# Mutations in a nanobody designed against FlgN

The target is the FlgN protein from Chitinophaga.

Target sequence: MKNELCEMLHQNEAWKEILKQLENENIFFKTKLTDILTTDLPKVQLAHLEFFQSRFLKMDSRIGLLRHEIREYTILLKQQTGSLEQEFLNRYKNLRENIFSIRESFQLLRADFQDYLSDAFPGISAKHIG

Starting nanobody, numbered sequentially along the chain: DVQLVESGGGVVQPGGSLRLSCVASGYISSDSRVGWYRQAPGKEREKVAHIIGLSIAHYADSAKGRFTISRDESKNTVYLQMNSLRPEDTAAYYCRAYDPDDGEEYWGQGTLVTVSS

Computed backbone of the complex, before any changes:
Amino acid sequence: MKNELCEMLHQNEAWKEILKQLENENIFFKTKLTDILTTDLPKVQLAHLEFFQSRFLKMDSRIGLLRHEIREYTILLKQQTGSLEQEFLNRYKNLRENIFSIRESFQLLRADFQDYLSDAFPGISAKHIG
Amino acid sequence: DVQLVESGGGVVQPGGSLRLSCVASGYISSDSRVGWYRQAPGKEREKVAHIIGLSIAHYADSAKGRFTISRDESKNTVYLQMNSLRPEDTAAYYCRAYDPDDGEEYWGQGTLVTVSS
Repeated sequence: MKNELCEMLHQNEAWKEILKQLENENIFFKTKLTDILTTDLPKVQLAHLEFFQSRFLKMDSRIGLLRHEIREYTILLKQQTGSLEQEFLNRYKNLRENIFSIRESFQLLRADFQDYLSDAFPGISAKHIG
Repeated sequence: DVQLVESGGGVVQPGGSLRLSCVASGYISSDSRVGWYRQAPGKEREKVAHIIGLSIAHYADSAKGRFTISRDESKNTVYLQMNSLRPEDTAAYYCRAYDPDDGEEYWGQGTLVTVSS
């Protein structure tokens, strides 16, 4: 019981760190995208970059919502006395699944943007520490 | 639930052309990633091309300049136009769709392309 609570609190801190890493990578790609947008671009390339900008902005919203959910869950978990209820275990499972999902989505967004930049802007690298 | 059905495969001589179609039975988001993969006998499956949204296309080196991927959202269909076909393009070709909003992945059953004299 106490070990489960301690493990969940440690896991919540690990999830916060994962989200911080995703946020930092998202900022890096948004900055690179902004730099490209300051150049004179054909309409097709502009539309493509605006598509990716929208995806990175949606990622910001997902990170923010999930960070809030983890914070709220951490507060509730610290208020627990005695054994953990099934509701807290279900919320923990849902948070774990959402963390996995957001990481998978970001990995694909990164790969797709890197592929696009390689094709459309061969002199500009979107390579990032992988 | 989404089902992908490929068509347009067949037997063609070197230098010939084929157009593959991938029709989806169900909703695929306009933000979805749809691609063509192929697997030759005794080889691993490899990406040929993908399209993201309506027009952002990317090609494997083996396909660049010869193949064109396109999407017709009104027909819920993705095409692969294959020109200047070579014997090494002989493979089963598979359509794959990925919806980034729900993380769902779908594969078709494949269509066979044979390039031989």

All structures and binding outcomes described here come from computation, and none has been measured.

## 1. Gly53Leu and Tyr59Lys

In the nanobody's CDR2, Gly53 grazes target Phe51, while Tyr59 has no lasting target contact. The two mutations together are predicted to diminish binding greatly, and the complex cannot be modelled reliably. Leucine may crowd the loop, but its effect cannot be separated from the lysine's.

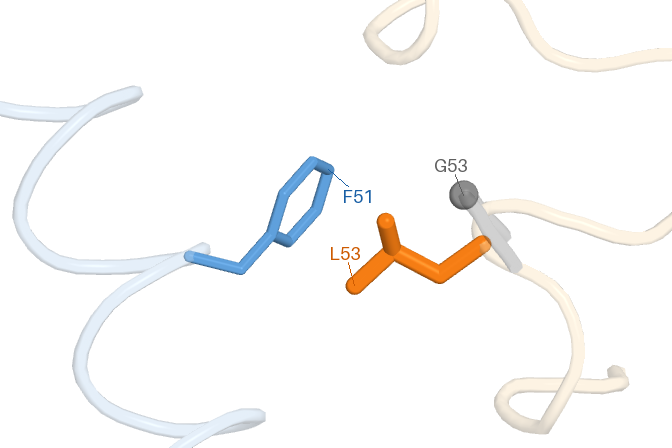
Gly53Leu near target Phe51, with the old side chain in gray, the new one in orange and target residues in blue. In every panel, a dashed line is a polar contact in that particular model; the text goes by what most predictions agree on, which may be fewer bonds.

## 2. Tyr98His

Tyr98 in CDR3 rests against target Leu108. With histidine, predicted affinity is essentially unchanged, so the starting design remains the current lead. His98 keeps that contact, and the backbone of nanobody Pro100 gains a hydrogen bond to target Ser105. A smaller ring seems sufficient here.

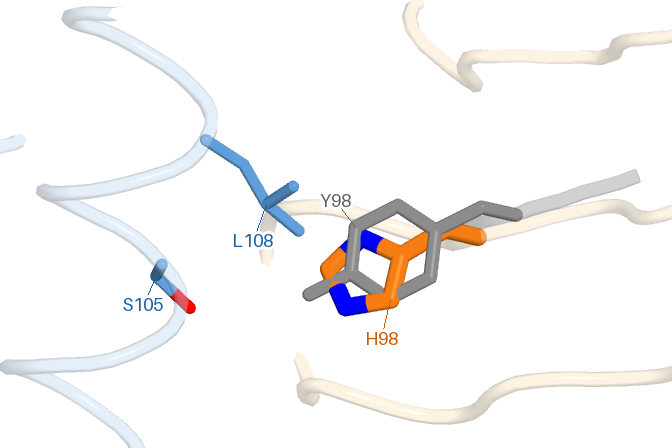
Tyr98His with target Ser105 and Leu108.

## 3. Arg33Pro

Arg33 in CDR1 lies against target Leu108 and forms a salt bridge with target Asp112. Proline is predicted to be very harmful, leaving no dependable binding mode. It lacks arginine's charge and reach and also restricts the backbone, any of which could explain the loss.

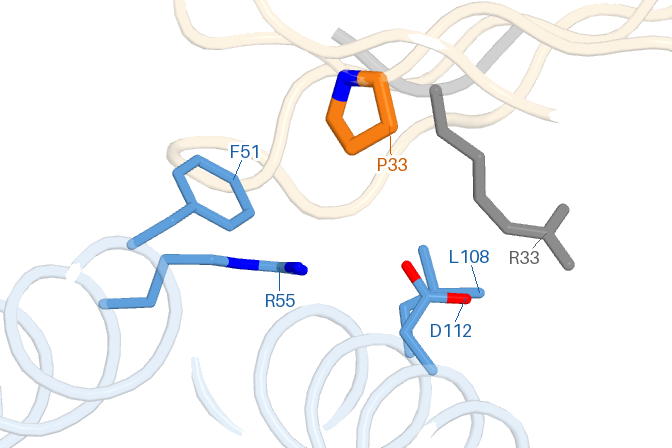
Arg33Pro with target Phe51, Arg55, Leu108 and Asp112.

## 4. Arg33Lys and His58Glu

This variant replaces Arg33, the partner of target Leu108 and Asp112, and CDR2 His58, which contacts target Asp115 and hydrogen-bonds to target Asp119. Predicted affinity decreases sharply, and the nanobody's placement becomes uncertain. Glutamate may be repelled by the aspartates, or lysine may fail to match arginine's geometry.

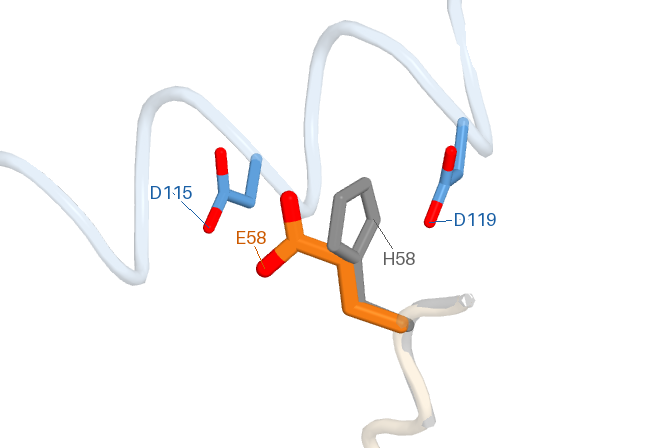
His58Glu with target Asp115 and Asp119, the variant being overlaid on the earlier design's pose.

## 5. Ile52Leu

Ile52 in CDR2 sits against target Phe51 and Asp112. Leucine is predicted to boost binding, and this variant becomes the current lead.

Leu52 keeps both contacts and also reaches target Phe52, while nanobody Arg33 settles against target Asp112. Moving the branch away from the backbone probably improves the fit to the two aromatic rings. The gain comes despite nanobody Asp31 leaving target Phe51 and nanobody Asp101 losing a salt bridge to target Arg55.

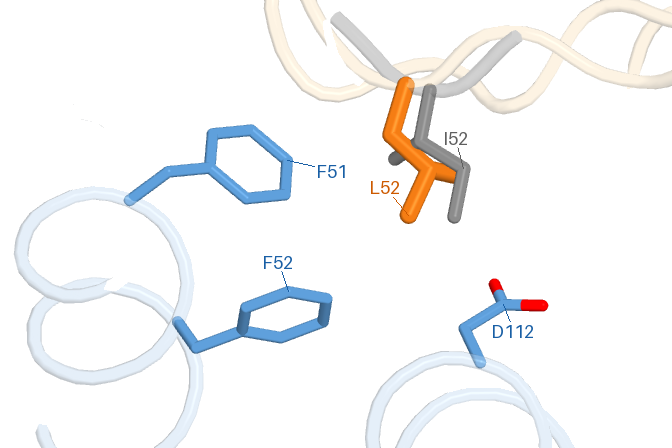
Ile52Leu with target Phe51, Phe52 and Asp112.

## 6. Asp31Glu and Gly53Pro

In the current lead, CDR1 Asp31 contacts target Arg55, and Gly53 only brushes target Phe51. Predicted affinity increases greatly, and both mutations are carried forward.

Glu31 makes a backbone hydrogen bond to Arg55, and Pro53 lies against Phe51. Nanobody Leu54 now meets target Ala47 and His48, and nanobody His50 meets target Asp115, although nanobody Ser55 loses its hydrogen bond to His48. Proline may stiffen CDR2 in a favorable shape, but neither mutation can be credited alone.

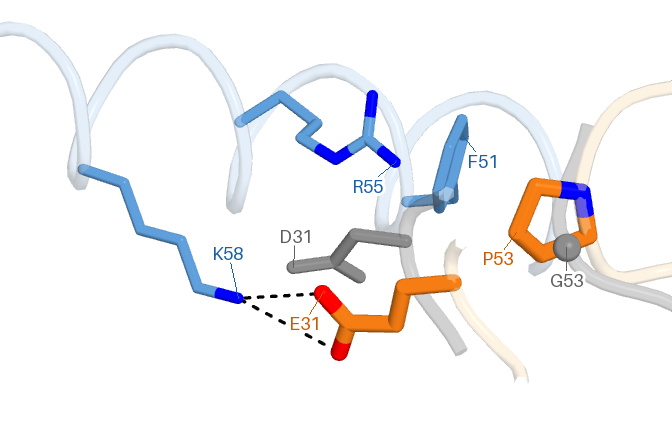
Asp31Glu and Gly53Pro with target Phe51, Arg55 and Lys58.

## 7. Pro53Val and Leu54Phe

In CDR2, Pro53 contacts target Phe51, and Leu54 covers target Ala47 and His48. The pair is predicted to diminish binding severely and is not kept. Both new side chains touch Phe51, so position 54 leaves its former partners, and nanobody Ile56 loses its own contact with Phe51. A looser backbone or a bulkier side chain may have displaced the loop.

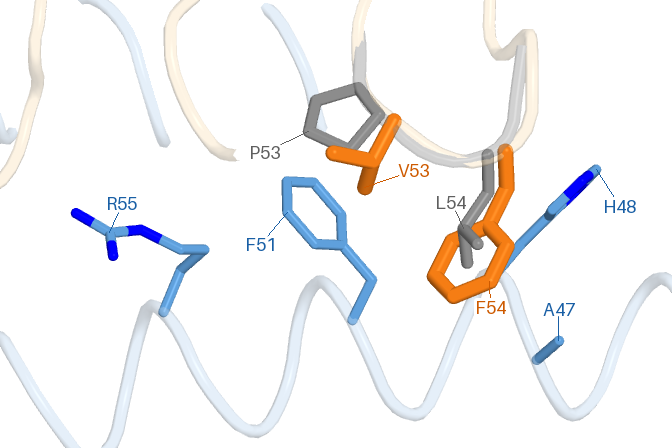
Pro53Val and Leu54Phe with target Ala47, His48, Phe51 and Arg55.

## 8. Ile56Asn

Ile56 in CDR2 nestles among target His48, Phe51 and Tyr116. With asparagine, predicted affinity decreases. Asn56 retains His48 and Tyr116 but loses Phe51, suggesting that it fills this aromatic site less well than isoleucine does.

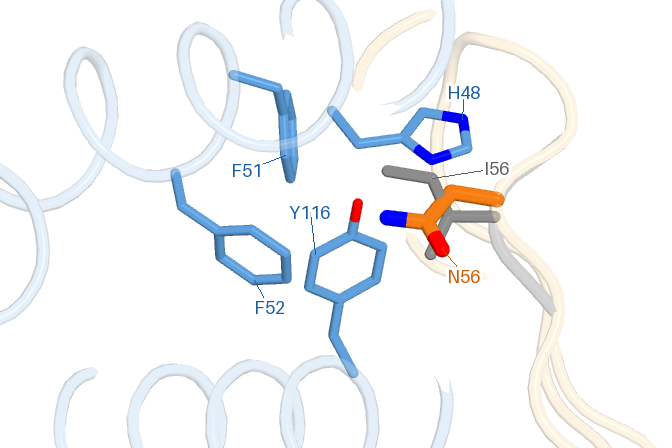
Ile56Asn with target His48, Phe51, Phe52 and Tyr116.

## 9. Tyr98Phe

Tyr98 now hydrogen-bonds to target Ser105 as well as touching target Leu108. Removing its hydroxyl is predicted to be harmless but brings no gain, and tyrosine stays. Phe98 contacts both residues without the hydrogen bond, which therefore seems to contribute little.

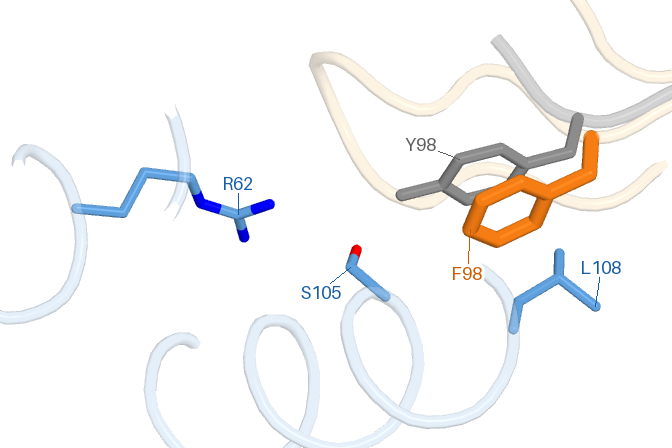
Tyr98Phe with target Arg62, Ser105 and Leu108.

## 10. Arg33His and Gly103Met

Arg33 contacts target Leu108 and pairs with target Asp112, whereas CDR3 Gly103 has no consistent partner. The combination is predicted to be harmful. His33 scarcely reaches Asp112, Met103 touches target Glu104, and nanobody framework Lys47 loses a salt bridge to target Asp115. The missing ion pairs are a plausible cause, though methionine may also play a part.

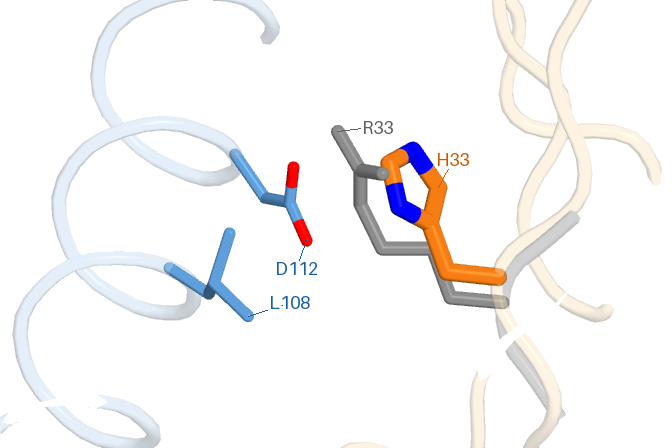
Arg33His with target Leu108 and Asp112.

## 11. Tyr98Asn

Asparagine replaces the Tyr98 ring, which lies against target Leu108 and hydrogen-bonds to target Ser105. Predicted affinity holds about level, and the current lead stands. Asn98 keeps only the Leu108 contact, so an aromatic ring appears unnecessary here.

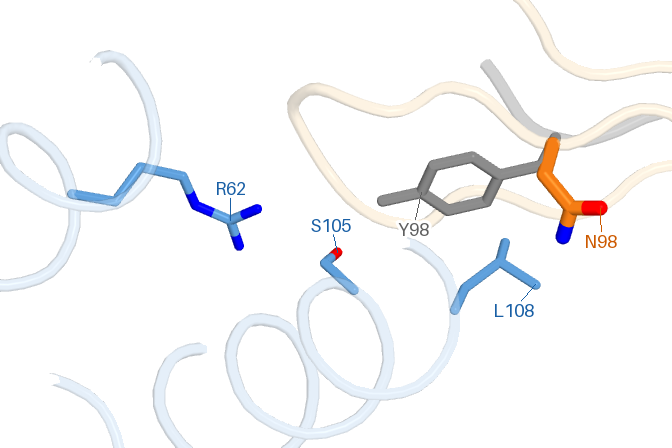
Tyr98Asn with target Arg62, Ser105 and Leu108.

## 12. Asp102Thr

Asp102 in CDR3 makes no persistent contact with the target. Threonine is predicted to be neutral and is not adopted. It also stays clear of the target, which probably explains why the lost charge matters so little.

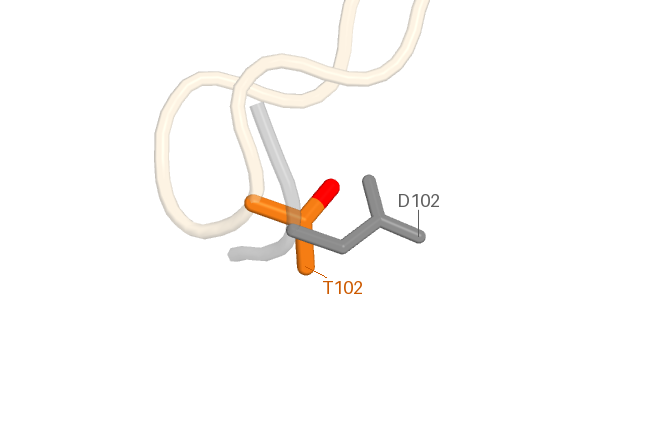
Asp102Thr, with no target residue near enough to be drawn.

## 13. Ile56Val

This mutation shortens Ile56, the neighbor of target His48, Phe51 and Tyr116, by one carbon. Predicted affinity decreases steeply. Like asparagine, valine keeps His48 and Tyr116 but misses Phe51, so hydrophobicity without isoleucine's reach seems insufficient. The contacts do not explain why valine's penalty is the larger.

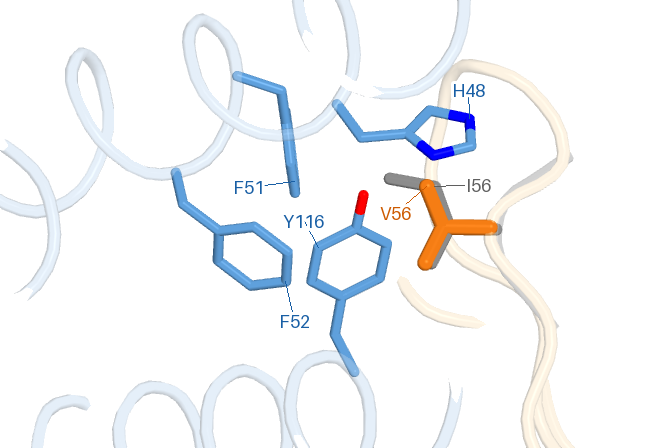
Ile56Val with target His48, Phe51, Phe52 and Tyr116.

## 14. His58Arg

His58 rests on target Asp115 and hydrogen-bonds to target Asp119. Arginine is predicted to be very harmful. Arg58 forms salt bridges with both aspartates, but nanobody Lys47 loses its bridge to Asp115, and nanobody Arg33 fits less closely against target Asp112. The longer side chain may compete with Lys47 and shift the interface, outweighing the charge match.

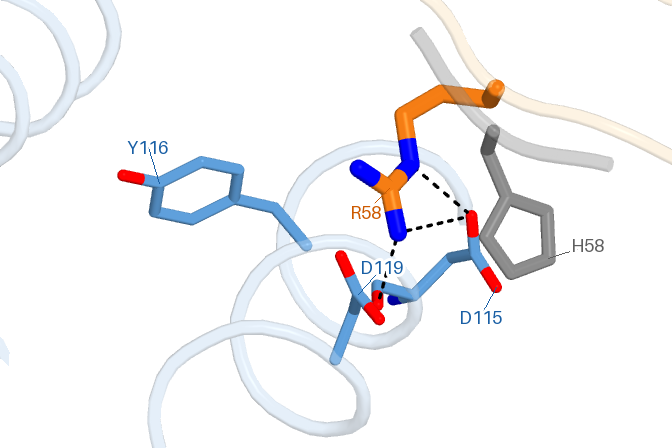
His58Arg with target Asp115, Tyr116 and Asp119.

## 15. Leu52His and Ile56Leu

Leu52 contacts target Phe51, Phe52 and Asp112, and Ile56 contacts target His48, Phe51 and Tyr116. Changing both is predicted to diminish binding drastically, and no credible complex emerges. A polar ring at 52 or altered branching at 56 could spoil the hydrophobic fit.

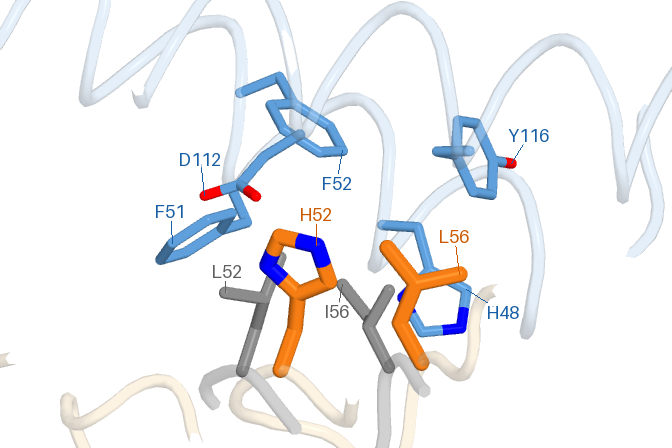
Leu52His and Ile56Leu with target His48, Phe51, Phe52, Asp112 and Tyr116.

## 16. Pro100Tyr

Pro100 in CDR3 lies against target Arg55. Tyrosine is predicted to be helpful, making this variant the current lead.

Tyr100 contacts target Phe51, Arg55, Leu108, Leu109 and Asp112. It hydrogen-bonds to Asp112 and, through its backbone, to target Arg62. Its ring probably fills hydrophobic space between the target's helices that proline could not reach. This seems to outweigh nanobody Leu52 leaving Asp112 and nanobody Ile56 leaving Phe51.

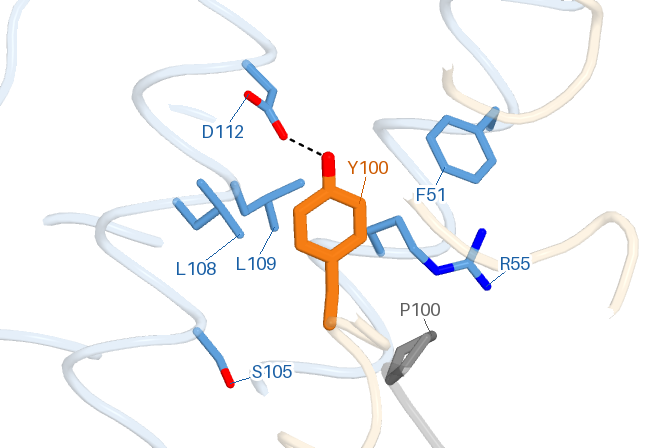
Pro100Tyr with target Phe51, Arg55, Ser105, Leu108, Leu109 and Asp112.

## 17. Gly103Ser

Gly103 now lies just within reach of target Arg62, Ser101 and Ser105. Serine leaves predicted affinity about the same and is not carried forward. Ser103 hydrogen-bonds to Arg62 and the Ser101 backbone, but such bonds at the interface's edge may merely replace bonds to water.

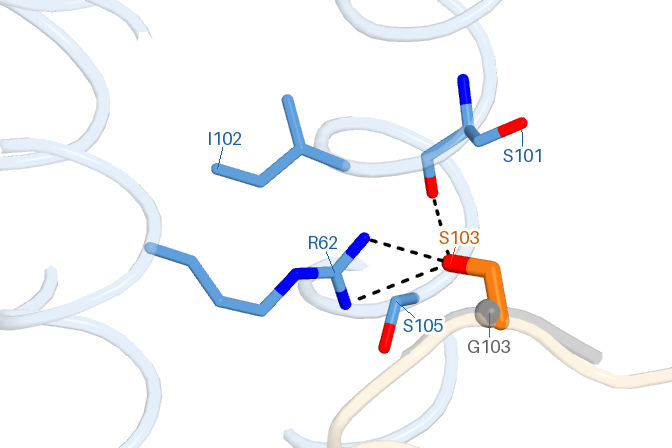
Gly103Ser with target Arg62, Ser101, Ile102 and Ser105.

## 18. Leu52Phe

Nanobody Leu52 sits against target Phe51 and Phe52. A phenylalanine in its place is predicted to diminish binding greatly, and the model yields no trustworthy arrangement. The site appears to suit leucine's size and shape, with too little room for a rigid ring.

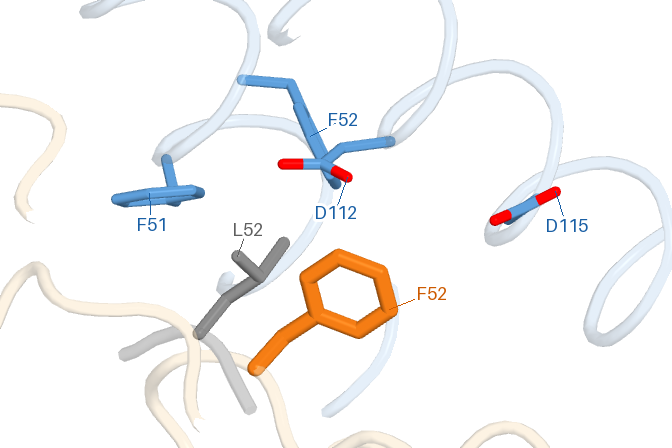
Leu52Phe with target Phe51, Phe52, Asp112 and Asp115.

## The final design and what the target favors

The best design is variant 16, which carries Asp31Glu, Ile52Leu, Gly53Pro and Pro100Tyr. Its predicted affinity is far above that of the starting nanobody, and its interface is modelled with confidence.

Final sequence: DVQLVESGGGVVQPGGSLRLSCVASGYISSESRVGWYRQAPGKEREKVAHILPLSIAHYADSAKGRFTISRDESKNTVYLQMNSLRPEDTAAYYCRAYDYDDGEEYWGQGTLVTVSS

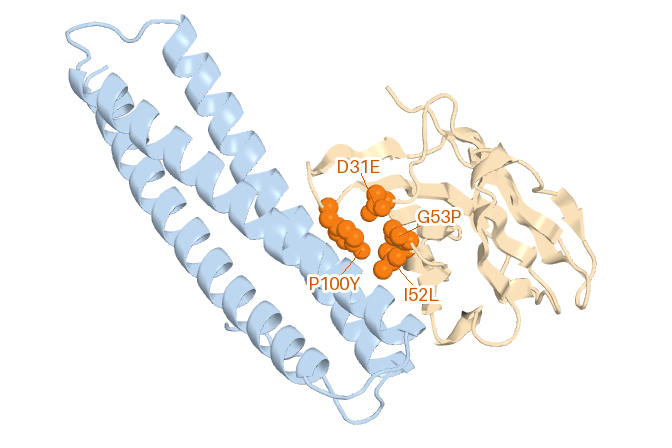
The final complex, with the target in pale blue, the nanobody in pale orange and side chains that differ from the start as orange spheres.

The predictions favor a closely fitted hydrophobic center on the target's helical face around His48, Phe51, Phe52 and Tyr116. The nanobody covers it with leucine at 52 and isoleucine at 56, supported by Pro53 and Leu54, whose individual contributions are unresolved. Tyrosine at 100 extends this cover to target Leu108 and Leu109 while offering a hydroxyl to target Asp112.

Around that center, the models favor complementary charges and polar groups of suitable length. Nanobody Arg33 pairs with target Asp112, Lys47 with target Asp115, and Glu31 and Asp101 with target Arg55, while His58 hydrogen-bonds to target Asp119. Nanobody positions 98, 102 and 103 tolerate the single mutations tried but gain nothing from them.

The predictions argue against replacing Arg33, placing a ring at 52, shortening the side chain at 56 or putting arginine at 58. Extra hydrogen bonds or salt bridges alone do not ensure higher predicted affinity, especially when they come at the expense of existing contacts.